# Shaping a minibinder for nitrogen regulatory protein P-II

The target is nitrogen regulatory protein P-II from Actinomycetes.

Target sequence: MRDVKRIELVVESGVAGRFLGALDSLGLTHRTVIPGIYGRGQHGERGGDPFSTFDNTFVLVAVDPDRIDEVLLALRPLLESVGGMCLVSDAQSVRY

Starting binder sequence: MLEQYLSDLKRAMRDEDKEAFFRVFDEGLEEIAKYGADSPRGRKVWKEMFELYAKFIRLLAKKQ

In silico complex, binder last:
């Protein structure tokens, strides 16, 4: 097992791309993204439901502990700009 | 107009001006989201802005 920092992000779906762009630019391309519920009833698939702008997107990423400060430096300005929740916890990664 | 954001980011990075860098970055992303998301030019600038973002973050990390 190896020690990791576990980052959990919850951000509005309309702005999730900025967070994913930042993670990608730092080489953190192995992450789990759970998009929120996307409303389809009133406006059809193309129009989208205006109320779906309240949807959140969950992002989970494991970061080597020696990179956590760099990653948080990249995430903090985005969180200050567009909001969201960011939790950091200690964990162990089990790999096969 | 979009390329001006790239020039301004480079200038803020040379000056090590964190406030200006993040302000320009946020403004550029907002403009691309409103007016440029559907164009190859807008997508190109978006990608280049994140390349500069990563460089600036690495510079800031070195100073810690």
């Amino acid at each position: 097992m190896r020690d990791v920092k576990r980052i959990e992000l919850v951000v509005e779906s309309g702005v999730a791309g900025r967070f994913l762009g930042a993670l990608d630019s730092l080489g953190l391309t192995h992450r789990t993204v759970i998009p929120g519920i996307y409303g389809r009833g009133q406006h059809g698939e193309r129009g989208g439901d205006p109320f779906s702008t309240f949807d959140n997107t969950f992002v989970l990423v494991a970061v080597d502990p020696d990179r956590i400060d760099e990653v948080l430096l990249a995430l903090r300005p985005l969180l200050e700009s567009v909001g969201g929740m960011c939790l950091v916890s200690d964990a162990q990664s089990v790999r096969y | 107009m979009l390329e001006q954001y790239l020039s301004d980011l480079k200038r803020a990075m040379r000056d090590e001006d964190k406030e200006a860098f993040f302000r320009v970055f946020d403004e550029g992303l907002e403009e691309i989201a409103k007016y440029g998301a559907d164009s190859p030019r807008g997508r190109k600038v978006w990608k280049e802005m994140f390349e500069l973002y990563a460089k600036f973050i690495r510079l800031l990390a070195k100073k810690q």

Every structure and effect on binding described here comes from computer prediction, not measurement.

## Helix 3 and its neighbors

Would Glu30Ala, Ile57Leu and Arg58Lys together make the binder better? Probably not; it looks far worse, with no reliable bound position. In the parent sequence, Glu30 forms a salt bridge with the target's Arg18, and Ile57 rests against its Leu73 and Ala74. Alanine cannot keep that bridge and leucine branches differently, but the blame cannot be divided.

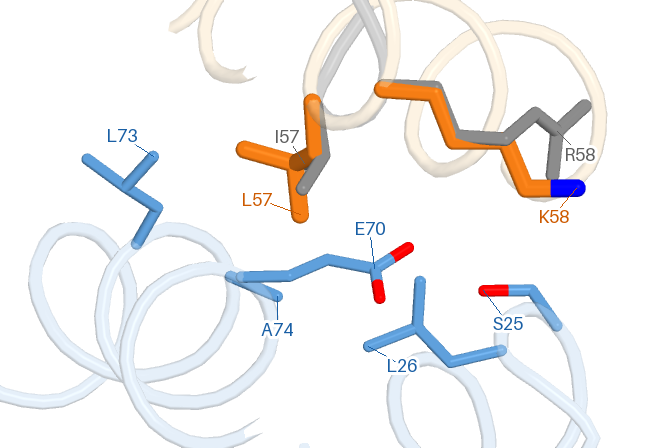
Ile57Leu and Arg58Lys on the parent's pose, with old side chains gray, new ones orange, and target residues including Ser25, Leu73 and Ala74 blue. Here and below, any dashes link polar atoms that lie close in one sampled model; the text follows the consensus of the predictions, so the two can differ.

Might the Phe50Tyr variant be expected to bind more poorly? Yes, poorer binding is expected. Phe50 lies against the target's Arg18, Gly21 and Ala22. Tyrosine keeps those contacts, reaches Ser25 and hydrogen-bonds to the Arg18 backbone, so the contacts leave the decline unexplained.

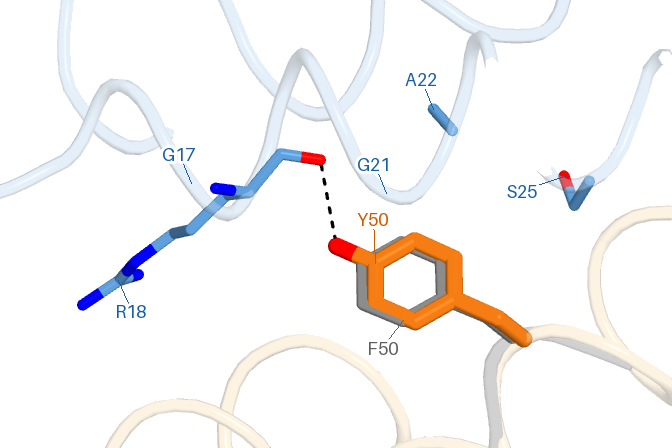
Phe50Tyr beside the target's Arg18, Gly21, Ala22 and Ser25.

Does the Ala54Gly variant gain or lose affinity? It is predicted to gain, and becomes the parent sequence. Ala54 presses on the target's Ser25, which glycine only grazes. Meanwhile the binder's Ile57, Leu60 and Ala61 gain contacts with the target's Leu26, Leu73 and Glu70, respectively. Removing a methyl group may let helix 3 settle closer.

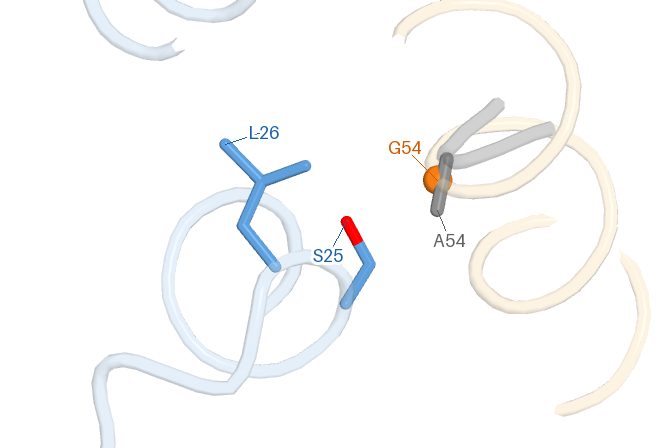
Ala54Gly beside the target's Ser25 and Leu26.

Is combining Leu29Ile, Glu30Asp and Phe50Gly likely to make the binder stickier? No, it is likely much less sticky, and no convincing complex emerges. All three original residues touch the target's Arg18. Deleting an entire aromatic ring is an obvious suspect, though this variant does not isolate it.

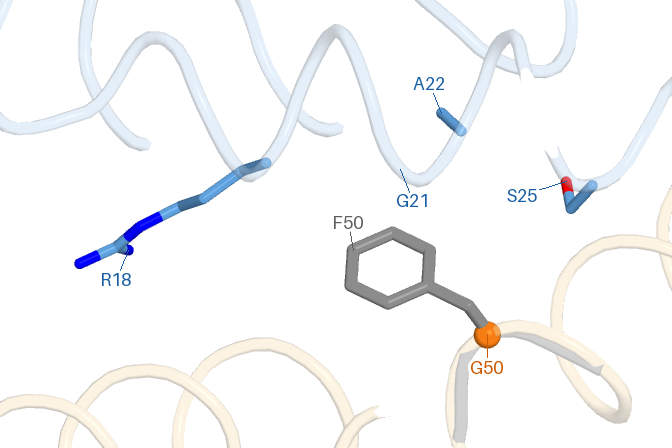
Phe50Gly on the parent's pose, beside the target's Arg18, Gly21, Ala22 and Ser25.

Would Phe50Tyr improve the binder now that Gly54 is present? Probably not; it looks far worse. Phenylalanine still covers the target's Arg18, Gly21 and Ala22 in the parent, but the tyrosine variant has no dependable placement, leaving no new contacts to interpret.

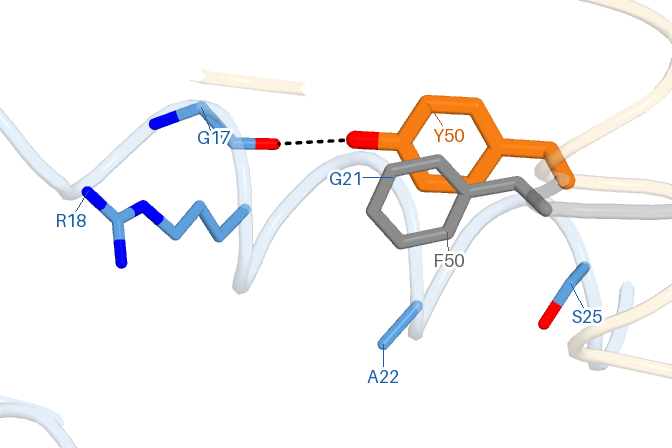
Phe50Tyr near the target's Gly17, Arg18, Gly21 and Ala22.

## Helix 2, facing Arg18 and Ser81

Might Glu30Ile be expected to weaken binding? Yes, much poorer binding is expected. The salt bridge to the target's Arg18 disappears, isoleucine finds no lasting partner, and the binder's Leu60 loses the target's Leu73. This suggests that the positively charged arginine needs an acidic side chain nearby.

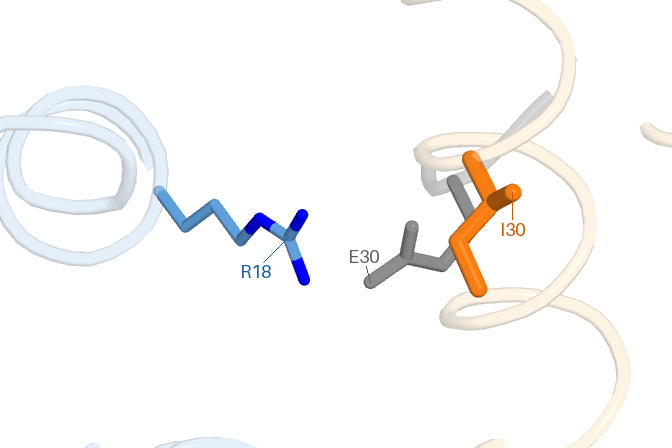
Glu30Ile and the target's Arg18.

Does Ala33Asp raise or lower affinity? It raises predicted affinity and joins the parent sequence. Alanine hardly reaches the target's Arg18, whereas aspartate forms a salt bridge with it. The binder's Glu30 gives up its own bridge, so position 33, one helical turn along, may be the better place to meet that charge.

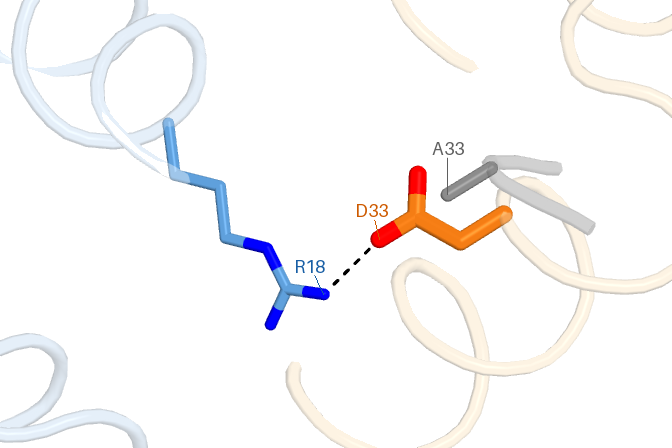
Ala33Asp and the target's Arg18.

Is Asp26Ile likely to make the binder stickier? No, it is likely far less sticky. Aspartate hydrogen-bonds to the target's Ser81, while isoleucine merely leans on it. The binder's Trp46 also picks up the target's Gly17. In this parent, the extra packing apparently fails to repay the lost hydrogen bond.

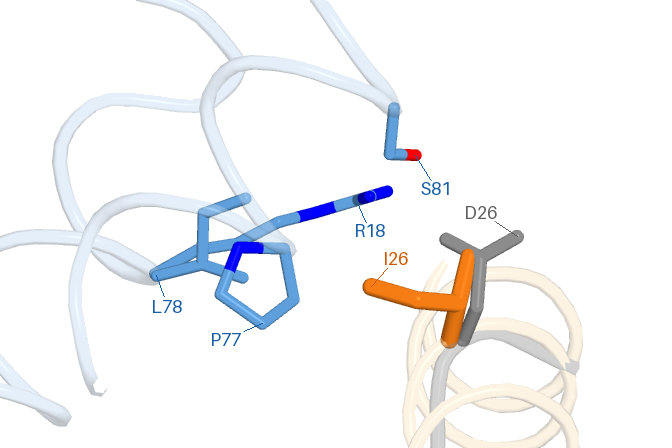
Asp26Ile among the target's Arg18, Pro77, Leu78 and Ser81.

## Around the target's Ser25

Would Phe25Asn, Arg58Met and Ala61Gly together make the binder better? Probably not; it looks far worse and cannot be placed with confidence. In the parent, Phe25 brushes the target's Leu78, Arg58 hydrogen-bonds to the backbone of its Ser25, and Ala61 sits against its Glu70. Any of the changes could be responsible, through lost contacts or a less stable binder fold.

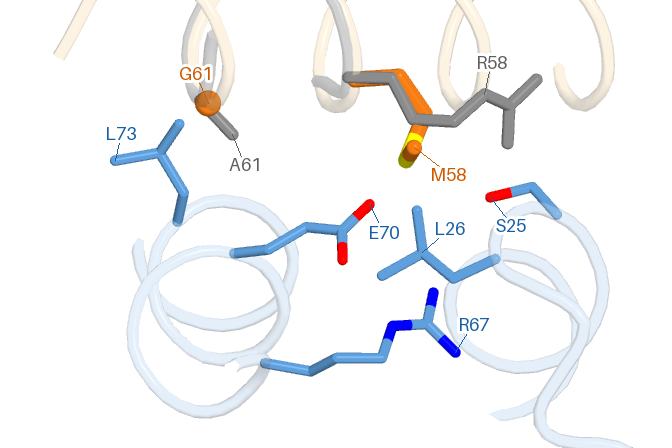
Arg58Met and Ala61Gly on the parent's pose, near the target's Ser25, Leu26 and Glu70.

Might Arg58Lys alone be expected to weaken binding? No; binding should be similar, and the parent keeps arginine. Lysine trades the hydrogen bond to the target's Ser25 backbone for contact with its Leu26, while the binder's Glu30 regains its bridge to the target's Arg18. Either long, positively charged side chain seems to serve.

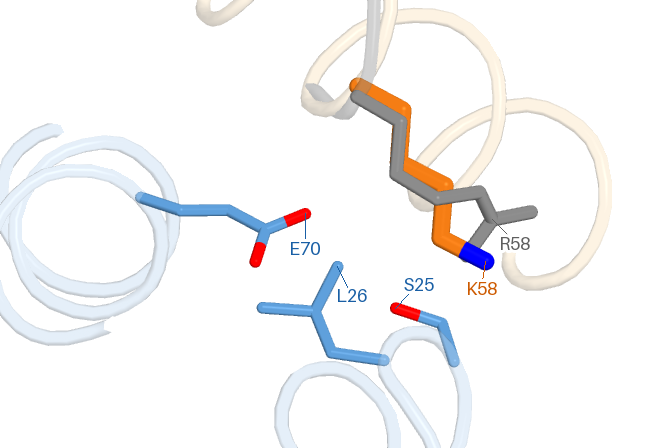
Arg58Lys near the target's Ser25, Leu26 and Glu70.

Does the Phe50Gln variant gain or lose affinity? It is predicted to lose a great deal, with no trustworthy bound arrangement. Flexible, polar glutamine probably cannot replace the flat ring lying over the target's Arg18, Gly21 and Ala22.

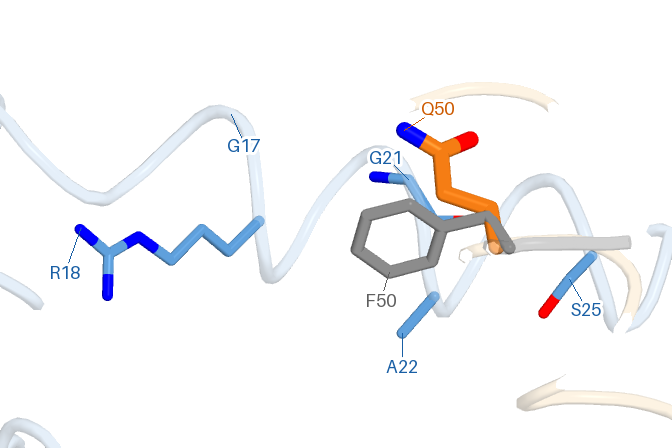
Phe50Gln near the target's Arg18, Gly21, Ala22 and Ser25.

Is Phe50Leu likely to make the binder stickier? No, it is likely much less sticky, again without a well-defined complex. Leucine is hydrophobic too, so that property alone seems insufficient. The small target residues Gly21 and Ala22 leave a shallow surface that a broad ring may cover better.

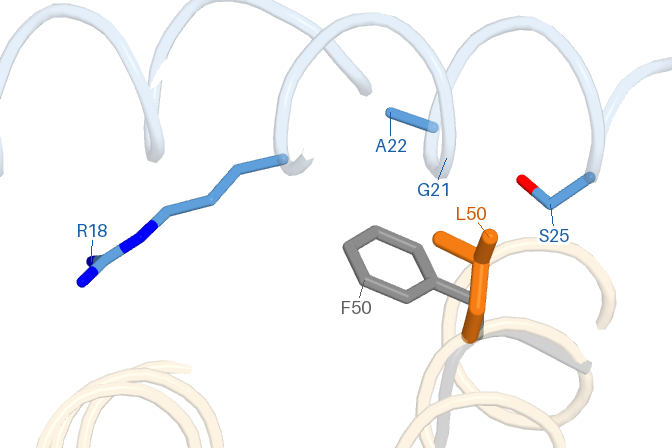
Phe50Leu on the parent's pose, beside the target's Arg18, Gly21 and Ala22.

## The two contact helices and their connecting loop

Would Leu29Phe make the binder better? Probably not; it looks far worse. Both side chains touch the target's Arg18, and the binder's Glu30 even recovers its salt bridge, while Trp46 shifts from the target's Arg18 to Gly17. The ring may crowd its neighbors, but the contacts do not clearly explain so large a drop.

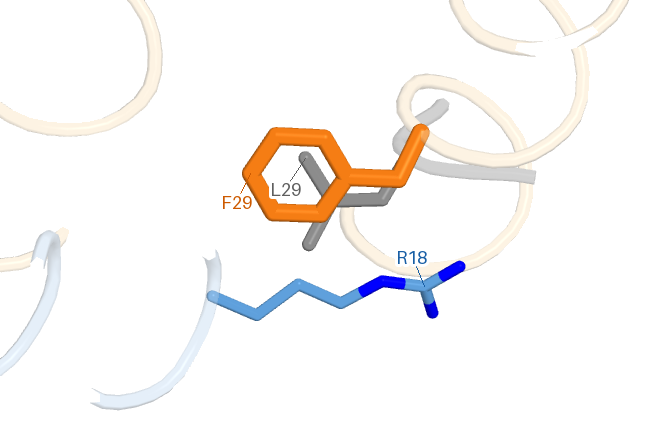
Leu29Phe and the target's Arg18.

Might a variant with Asp26Ile, Glu30Asp and Phe50Tyr be expected to bind more poorly? No; it should bind better, and all three changes enter the parent sequence. Ile26 swaps a hydrogen bond for packing against the target's Ser81. Asp30 bridges to the target's Arg18, which Glu30 only skimmed, so both Asp30 and Asp33 now hold it. Tyr50 keeps the old ring contacts, adding the target's Ser25 and a hydrogen bond to its Arg18 backbone. The binder's Trp46 moves from the target's Arg18 to Gly21.

Asp26Ile and Phe50Tyr each fared badly alone, so their value seems to depend on context. Perhaps the paired aspartates position the arginine to suit the tyrosine, but Glu30Asp is never tested alone and cannot take the credit.

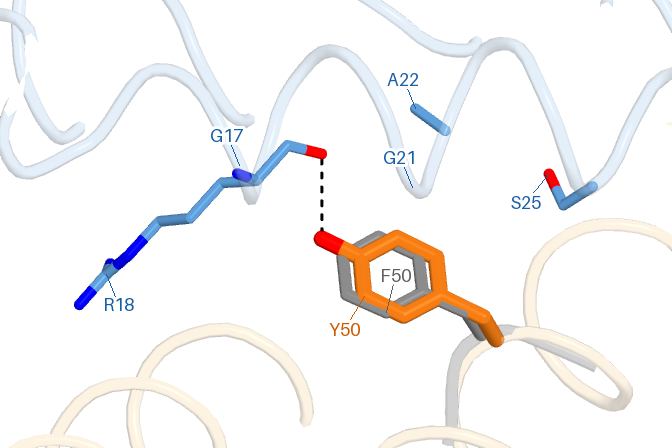
Phe50Tyr against the target's Arg18, Gly21, Ala22 and Ser25.

Does Ile57Met raise or lower affinity? It sharply lowers predicted affinity, and the binder's placement becomes uncertain. Ile57 nestles among the target's Leu26, Glu70, Leu73 and Ala74. Its compact, branched shape probably fits there better than a longer, floppier methionine.

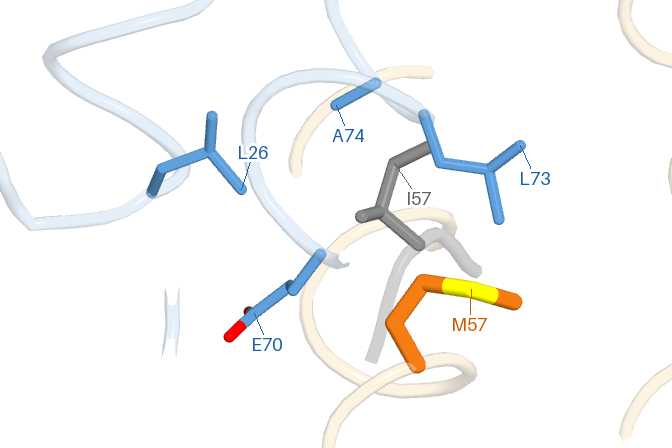
Ile57Met among the target's Leu26, Glu70, Leu73 and Ala74.

Is Ser39Thr likely to make the binder stickier? No, binding is likely about the same, and serine stays. This position lies in a binder loop, where neither side chain has a consistent contact with the target.

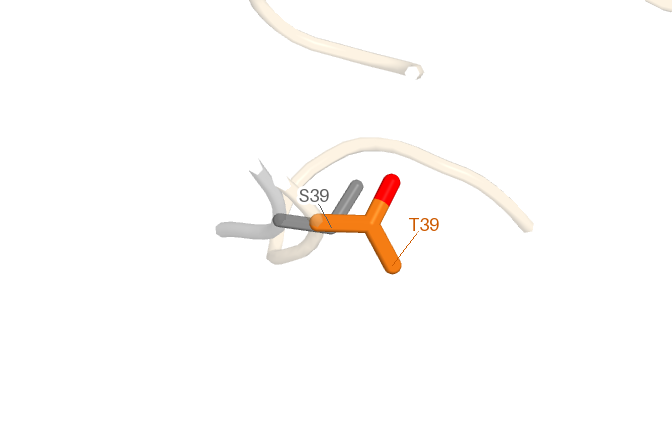
Ser39Thr, with no target residue close enough to be drawn.

## The whole interface

The best design carries Asp26Ile, Glu30Asp, Ala33Asp, Phe50Tyr and Ala54Gly. Its interface is confidently modelled, and it is predicted to bind far better than the starting binder.

Final binder sequence: MLEQYLSDLKRAMRDEDKEAFFRVFIEGLDEIDKYGADSPRGRKVWKEMYELYGKFIRLLAKKQ

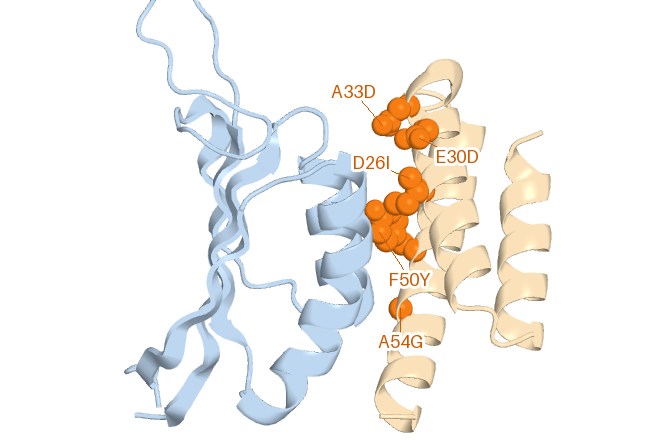
The final complex, with the target pale blue, the binder pale orange and changed side chains as orange spheres.

The predictions favor surrounding the target's Arg18 with aspartates at binder positions 30 and 33, leucine at 29 and an aromatic ring at 50. Tyr50 and Ile26 are favored only in combination with each other and Asp30; otherwise, phenylalanine and aspartate do better.

Along helix 3, they favor glycine at 54 opposite the target's Ser25, isoleucine at 57 against its Leu26 and Leu73, and arginine or lysine at 58. The binder's Phe22 on the target's Pro77, and Tyr53 on its Ala22 and Ala74, also support the interface, though neither is varied.

They argue against leaving the target's Arg18 without an acidic partner, removing the ring at binder position 50, or placing phenylalanine at 29 or methionine at 57.